Scientist: The target is 3-hydroxyisobutyrate dehydrogenase from Coriobacteriia, possibly one domain of it: MDKELFDYTAQKVDELLAASSSSEGTLKAAQTWKDAVAGGIDDEALDAQTKLLLDALDEHHTTIDEVIAFASGPARELFGEEAAGQLLVHQQERKAEGARYCDCAACTAAQELLARHGRPVL

The starting antibody Fv is: VH: QVELVQSGAEVKKPGESLKISCKGSGYTFAKYSIGWVRQAPGKGLEWMGEILPSSGRAEYSPSFQGQVTISADKSISTAYLQWSSLKASDTAMYYCARLGRGTGAFDYWGQGTLVTVSS VL: DIALTQPASVSGSPGQSITISCTGTSSAIRDFDYVSWYQQHPGKAPKLMIYEVSKRFSGVSNRFSGSKSGNTASLTISGLQAEDEADYYCSSVISIVDFIVFGGGTKLTVL

Co-folded model of the target and the binder:
Amino acid sequence: MDKELFDYTAQKVDELLAASSSSEGTLKAAQTWKDAVAGGIDDEALDAQTKLLLDALDEHHTTIDEVIAFASGPARELFGEEAAGQLLVHQQERKAEGARYCDCAACTAAQELLARHGRPVL
Amino acid sequence: QVELVQSGAEVKKPGESLKISCKGSGYTFAKYSIGWVRQAPGKGLEWMGEILPSSGRAEYSPSFQGQVTISADKSISTAYLQWSSLKASDTAMYYCARLGRGTGAFDYWGQGTLVTVSS
Amino acid sequence: DIALTQPASVSGSPGQSITISCTGTSSAIRDFDYVSWYQQHPGKAPKLMIYEVSKRFSGVSNRFSGSKSGNTASLTISGLQAEDEADYYCSSVISIVDFIVFGGGTKLTVL
Repeated sequence: MDKELFDYTAQKVDELLAASSSSEGTLKAAQTWKDAVAGGIDDEALDAQTKLLLDALDEHHTTIDEVIAFASGPARELFGEEAAGQLLVHQQERKAEGARYCDCAACTAAQELLARHGRPVL
Repeated sequence: QVELVQSGAEVKKPGESLKISCKGSGYTFAKYSIGWVRQAPGKGLEWMGEILPSSGRAEYSPSFQGQVTISADKSISTAYLQWSSLKASDTAMYYCARLGRGTGAFDYWGQGTLVTVSS
Repeated sequence: DIALTQPASVSGSPGQSITISCTGTSSAIRDFDYVSWYQQHPGKAPKLMIYEVSKRFSGVSNRFSGSKSGNTASLTISGLQAEDEADYYCSSVISIVDFIVFGGGTKLTVL
């Protein structure tokens, strides 16, 4: 992995760890990658650890339909009918425009990292 | 030692704008999200949103989306909460707090900024 | 019942142990539970006591402990002291999106 890609990956891992609501799988994968790098690893081990990170991000993403279901249900109790309705309309508009995933900070960082490593974000 | 210092209390009228600040010291400011938490008089804590200064990306609670702007200037280690048009219902104590990395918890809090909006 | 539900108040005598509950739905709050507990004395900012369900923040007395069972987290304060009289809030992340929610708060009175 070249230095530019490594620095980008490290930055996105930091963003995943800084996000308020990264999933458990995402947090574990991000922390595992960071600990492995801090402990010193060779290029082959780095590639293996990075693959594990990217696989976990693929597995633990939040889909646009999950966000819409959240906005239609739990969000109404958590934030009230008006705020949840605005969230719902916004996410439905995003879906109509072709979005497939949540646009929260953790999901955005995960999608950007996957894309930079050439993983399909379909 | 980690410290968050907020701007002073504000007394405003409905329709006025306001920008309050939160200055962090004793840590790498750009690497930690800063959250904003509202507490109306005699009420509980409400998460308003947060910003990660290194990315400039803000997140908002649906309850506050479109009602406030959260921003940061990492060159002076300062986060901001801003209203374009205050309402009487914005009367509250506003705290900034640092989000601990990977914890989902606010580990250090500012002293609070009391905002009073009355006609 | 999607909100984080706390009892409005609890009380105890000096030296006793008390427990404050925080209950949420599993659909909005996932199993790994990034549950935190905050103490707030009147007129003061909240102070982090417990994070990640059971981890004590730096400088917090070991009289404070956290646990969970299912979708209910608990803060236990042993050896109650007058200074423990405060409001206590739980919080959790919403795993589906980058949102944090607080419970309604519990007023602890030490008799």

Where do they meet?

Colleague: The site centres on the target's loop A19 to S23. Around it lie helical residues such as D14, E15 and L27, a hydrophobic patch including F70, L78 and F79, and the stretch C102 to A105. Antibody residues carry H: or L: for heavy or light chain, numbered sequentially along each; target residues have no prefix. Every structure and binding effect we discuss is a computed prediction, not a measurement.

Scientist: What does H:R101Q + L:R30K do?

Colleague: It is predicted to leave binding about the same. In CDR-H3, H:R101 forms a salt bridge with D14 but sits near the positive K34. Glutamine gives up both and only grazes L17, so lost attraction and relieved repulsion may cancel. Neither L:R30 nor L:K30 steadily touches the target. The starting design remains the parent sequence, the best so far, on which the next design is built and against which it is judged.

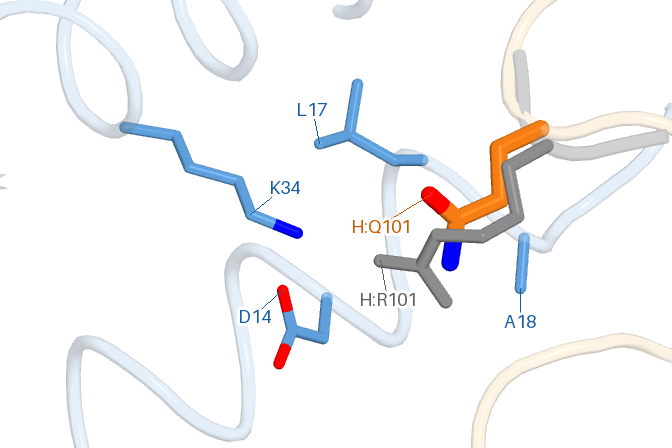
H:R101Q with D14, L17, A18 and K34, showing the old side chain in gray, the new in orange and target residues in blue. The close-ups each come from a single predicted structure, whose polar contacts are dashed; some don't hold up in repeat predictions, and the text doesn't count them.

Scientist: And H:R101L + L:V97L?

Colleague: Predicted binding hardly moves, so neither replacement stays. H:L101 trades the charged contacts for nonpolar ones with L17 and A18, while H:K31 pairs with D14. In CDR-L3, L:L97 keeps V67 and F70 and reaches L87, but loses a backbone hydrogen bond to S21.

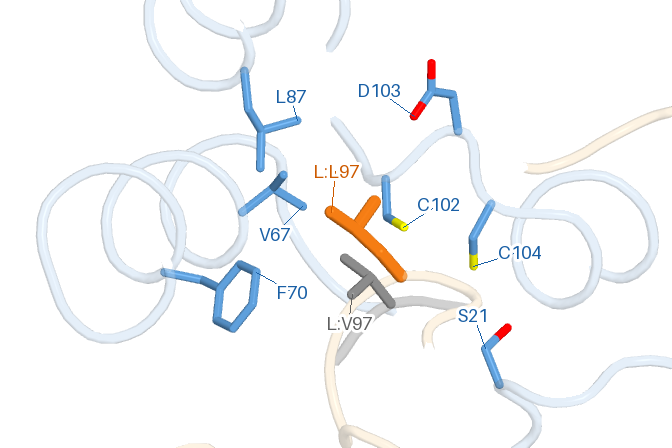
L:V97L among S21, V67, F70, L87 and C102 to C104.

Scientist: What about H:G104K?

Colleague: That is predicted to boost binding, and it enters the parent sequence. The CDR-H3 glycine has no lasting target contact, whereas lysine hydrogen-bonds to the backbone of S20 and S22 and lies against L27. Its amino group suits backbone carbonyls and its hydrocarbon stem suits leucine. Filling this space probably helps, though contacts also shift elsewhere.

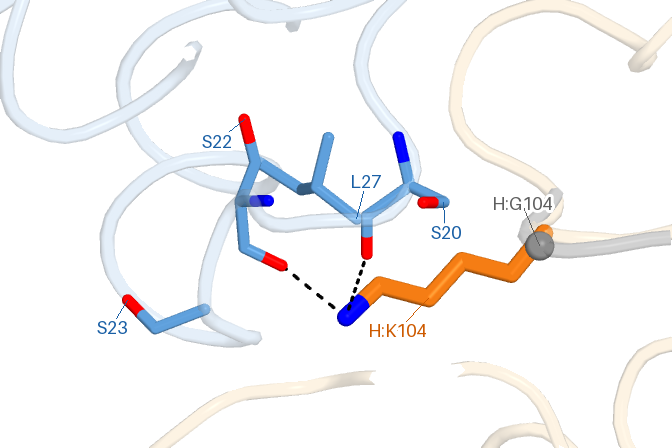
H:G104K beside S20, S22, S23 and L27.

Scientist: How does H:S55N + L:V97L fare?

Colleague: The pair is predicted to boost binding, and both carry forward. In CDR-H2, H:S55 only brushes E15, while the longer asparagine hydrogen-bonds to it, an amide being a good partner for a carboxylate. L:L97 touches F70 as the valine does. The new bond is a plausible cause, but neither replacement is tested alone.

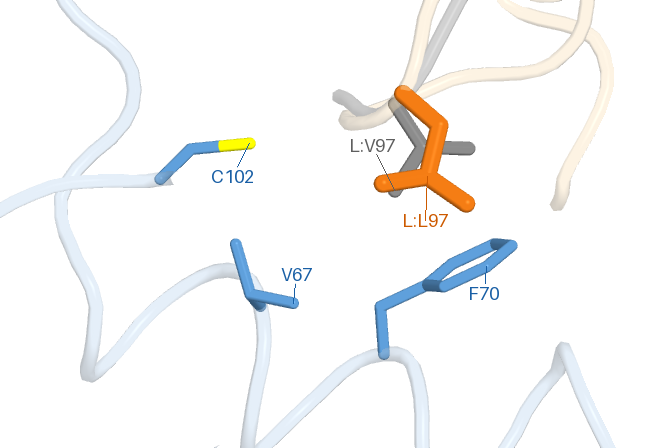
L:V97L with V67, F70 and C102.

Scientist: What happens with H:R57Y + L:F99S?

Colleague: This design is predicted to diminish binding, so the parent sequence stands. In CDR-H2, H:R57 has salt bridges to E15 and E112. Uncharged tyrosine loses them, instead bonding to the D103 backbone and touching C104 and A105. In CDR-L3, L:F99 rests against S21, while the small serine makes no stable contact. Either loss could matter.

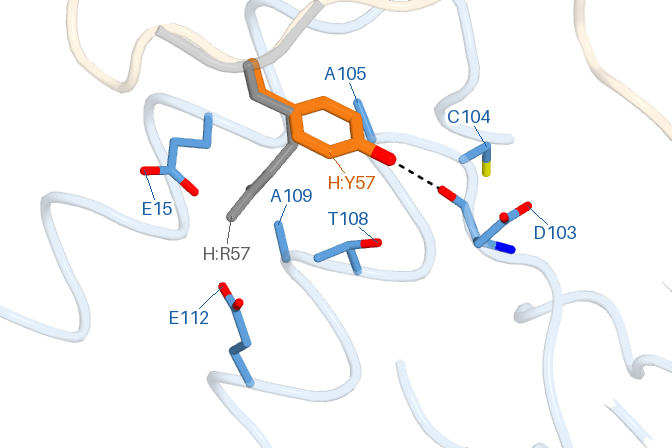
H:R57Y with E15, D103, C104, A105, T108 and E112.

Scientist: And H:R101Y + L:D98G?

Colleague: Together they are predicted to boost binding, and both join the parent sequence. Tyrosine exchanges the D14 salt bridge for a hydrogen bond and lies along D14, L17 and K34, without placing a positive charge beside that lysine. In CDR-L3, L:D98 touches S21 to S23, whereas glycine bonds to S20 through its backbone, perhaps helped by its flexibility. The credit cannot be divided. H:R57 also loses its salt bridges here, which suggests they are dispensable.

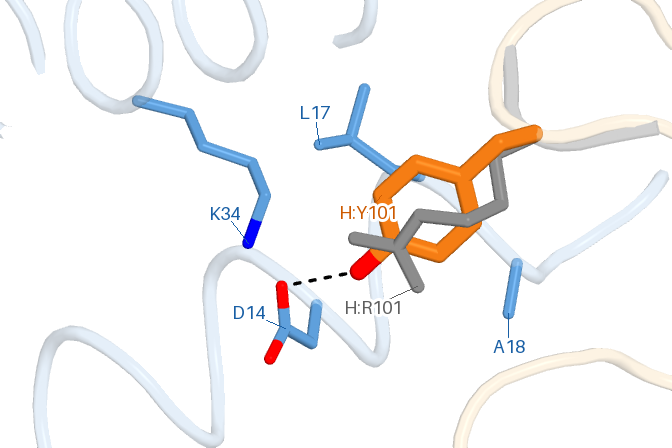
H:R101Y with D14, L17, A18 and K34.

Scientist: What does L:V93T do?

Colleague: Essentially nothing to predicted binding, and it is dropped. Valine and threonine are similar in size, and both merely skim S20 from CDR-L3, so the added hydroxyl seems to have little to engage.

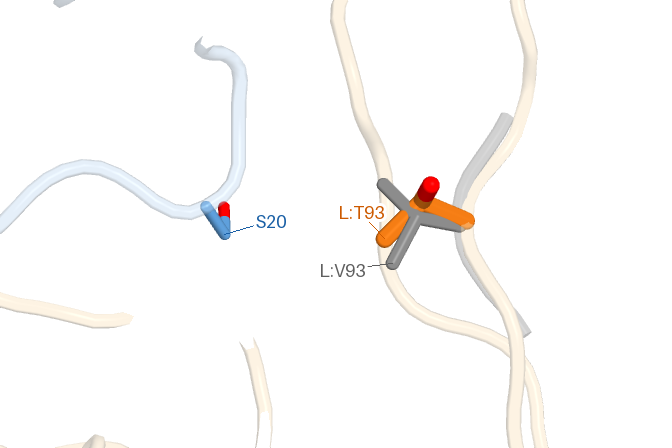
L:V93T near S20.

Scientist: How about H:L99N + L:I94V?

Colleague: The prediction is level with the parent sequence, which stays. In CDR-H3, asparagine turns a nonpolar contact with S20 into a hydrogen bond, but L:G98 loses its own bond to S20, possibly an even trade. In CDR-L3, the smaller L:V94 still reaches F70 and L78.

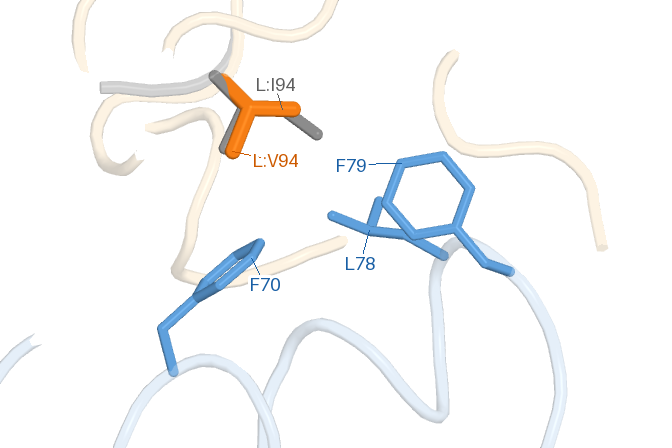
L:I94V with F70, L78 and F79.

Scientist: And L:S26Y?

Colleague: Binding is predicted to stay much the same, so serine remains. It touches L78 from CDR-L1, while tyrosine, despite its size, finds no steady partner. L:A28 also slips off P74. These contacts appear to contribute little.

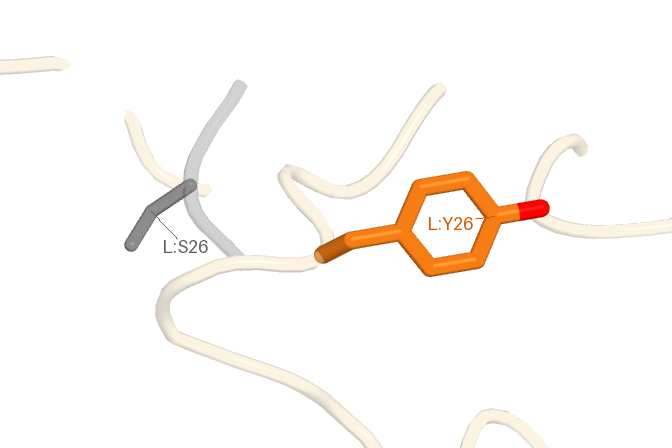
L:S26Y with the old binder laid onto the new pose, and no target residue near enough to draw.

Scientist: What comes of L:V93T + L:I94L?

Colleague: No appreciable change is predicted, and neither is kept. L:T93 again only skims S20. L:L94 retains the isoleucine's contacts with F70 and L78 and adds F79. The position seems to accept several branched hydrophobic side chains, and the added contact brings no evident benefit.

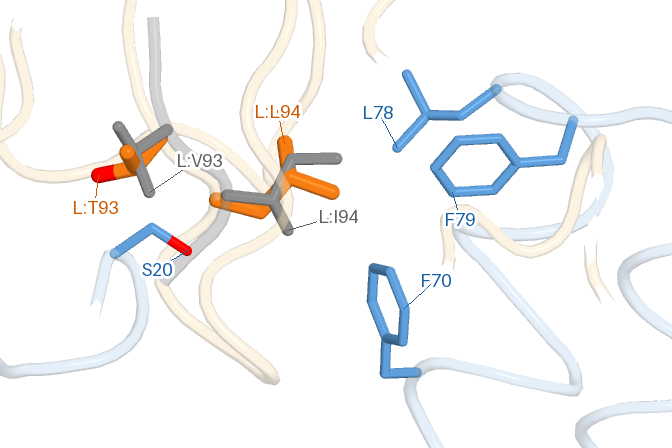
L:V93T + L:I94L with S20, F70, L78 and F79.

Scientist: What about H:N55L + H:Y101F?

Colleague: Those are predicted to diminish binding and are set aside. Leucine cannot make the asparagine's hydrogen bond to E15, and only grazes E15 and A105. Phenylalanine keeps the ring contacts and adds A18, but lacks the hydroxyl that bonds to D14. These acidic residues probably prefer polar partners, though the pair does not show which replacement is responsible.

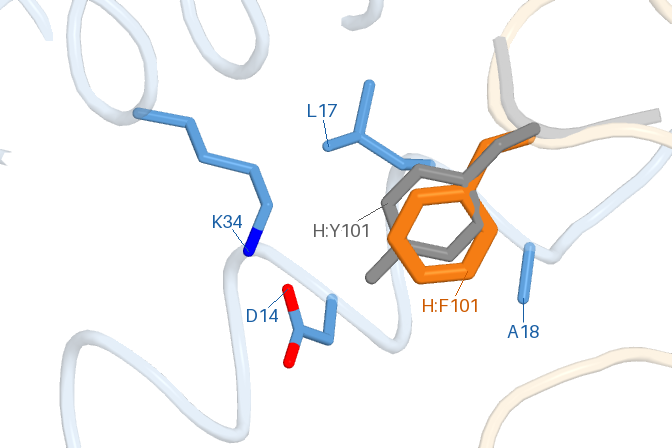
H:Y101F with D14, L17, A18 and K34.

Scientist: How does L:F99K compare?

Colleague: It is predicted to diminish binding, so phenylalanine stays. In this parent sequence the ring nestles against F70 and F79, while lysine holds no target contact. The salt bridge from H:K31 to D14 also goes. A charged side chain likely suits this aromatic patch poorly, and a need for hydrophobic bulk would fit the design containing L:F99S too.

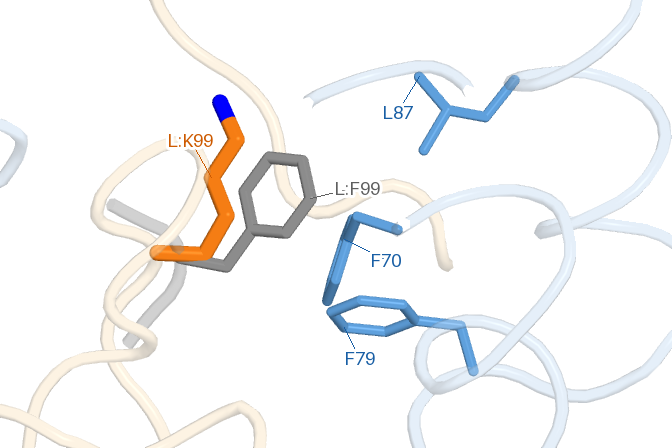
L:F99K with F70, F79 and L87.

Scientist: And H:K104I + L:Y34R?

Colleague: Predicted binding holds about steady, and the parent sequence is retained. H:I104 loses the lysine's hydrogen bonds but still touches S20 and L27. In CDR-L1, L:R34 swaps the tyrosine's contacts with E24 and L27 for a salt bridge to E24. Either that bridge compensates, or much of the lysine's value lies in occupying the space.

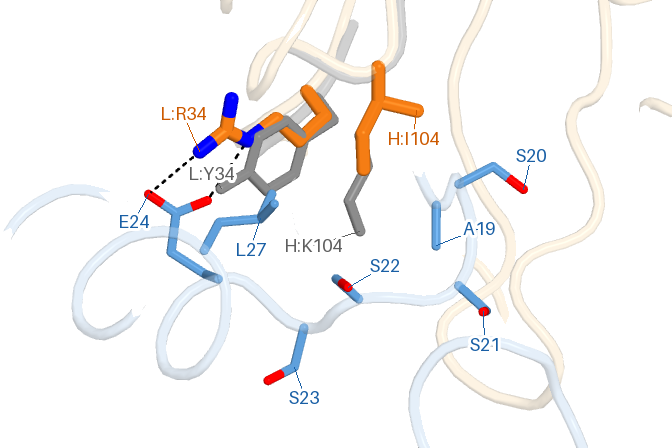
H:K104I + L:Y34R with A19 to E24 and L27.

Scientist: What does H:L52D + H:Y101R give?

Colleague: About the same predicted binding, so neither is adopted. In CDR-H2, aspartate gives up the leucine's contacts with E15 and A18 and puts a negative charge near E15. H:R101 restores the D14 salt bridge in place of the hydrogen bond, along with the like charge beside K34. H:S54 gains a hydrogen bond to Q11, but the contacts do not really explain this tolerance. It cautions against treating H:Y101 as essential.

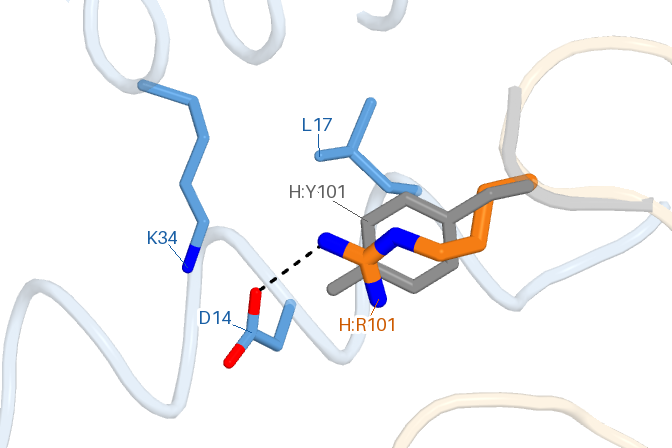
H:Y101R with D14, L17 and K34.

Scientist: Which design ranks highest overall?

Colleague: The one carrying H:S55N + H:R101Y + H:G104K + L:V97L + L:D98G. It is predicted to bind far better than the start, with a confidently modelled interface. Its sequence is: VH: QVELVQSGAEVKKPGESLKISCKGSGYTFAKYSIGWVRQAPGKGLEWMGEILPSNGRAEYSPSFQGQVTISADKSISTAYLQWSSLKASDTAMYYCARLGYGTKAFDYWGQGTLVTVSS VL: DIALTQPASVSGSPGQSITISCTGTSSAIRDFDYVSWYQQHPGKAPKLMIYEVSKRFSGVSNRFSGSKSGNTASLTISGLQAEDEADYYCSSVISILGFIVFGGGTKLTVL

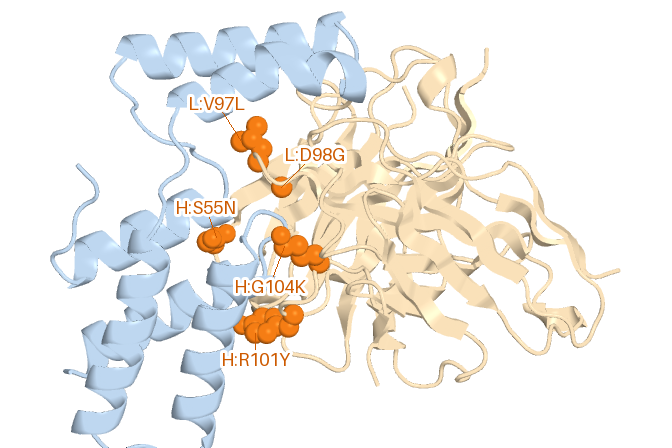
The whole final complex, with the target pale blue, the binder pale orange and side chains that differ from the start as orange spheres.

Scientist: So what does this target want from a binder?

Colleague: The predictions favor a close grip on the loop around S20. The clearest case is H:K104, which bonds to the loop backbone and reaches L27, although isoleucine serves alongside L:R34. H:E50 and the L:G98 backbone also bond to S20, while H:S33 and H:G102 hold the backbone of A18 and L17.

At the F70 patch they favor hydrophobic side chains: aromatic L:F99, with aliphatic L:I94, L:I96 and L:L97 around it. Facing E15 and D14 they favor hydrogen-bond donors such as H:N55 and H:Y101, though that evidence comes from paired replacements.

They argue against leaving H:G104 without a side chain, making L:F99 charged or perhaps small and polar, and removing the donors of H:N55 and H:Y101 together.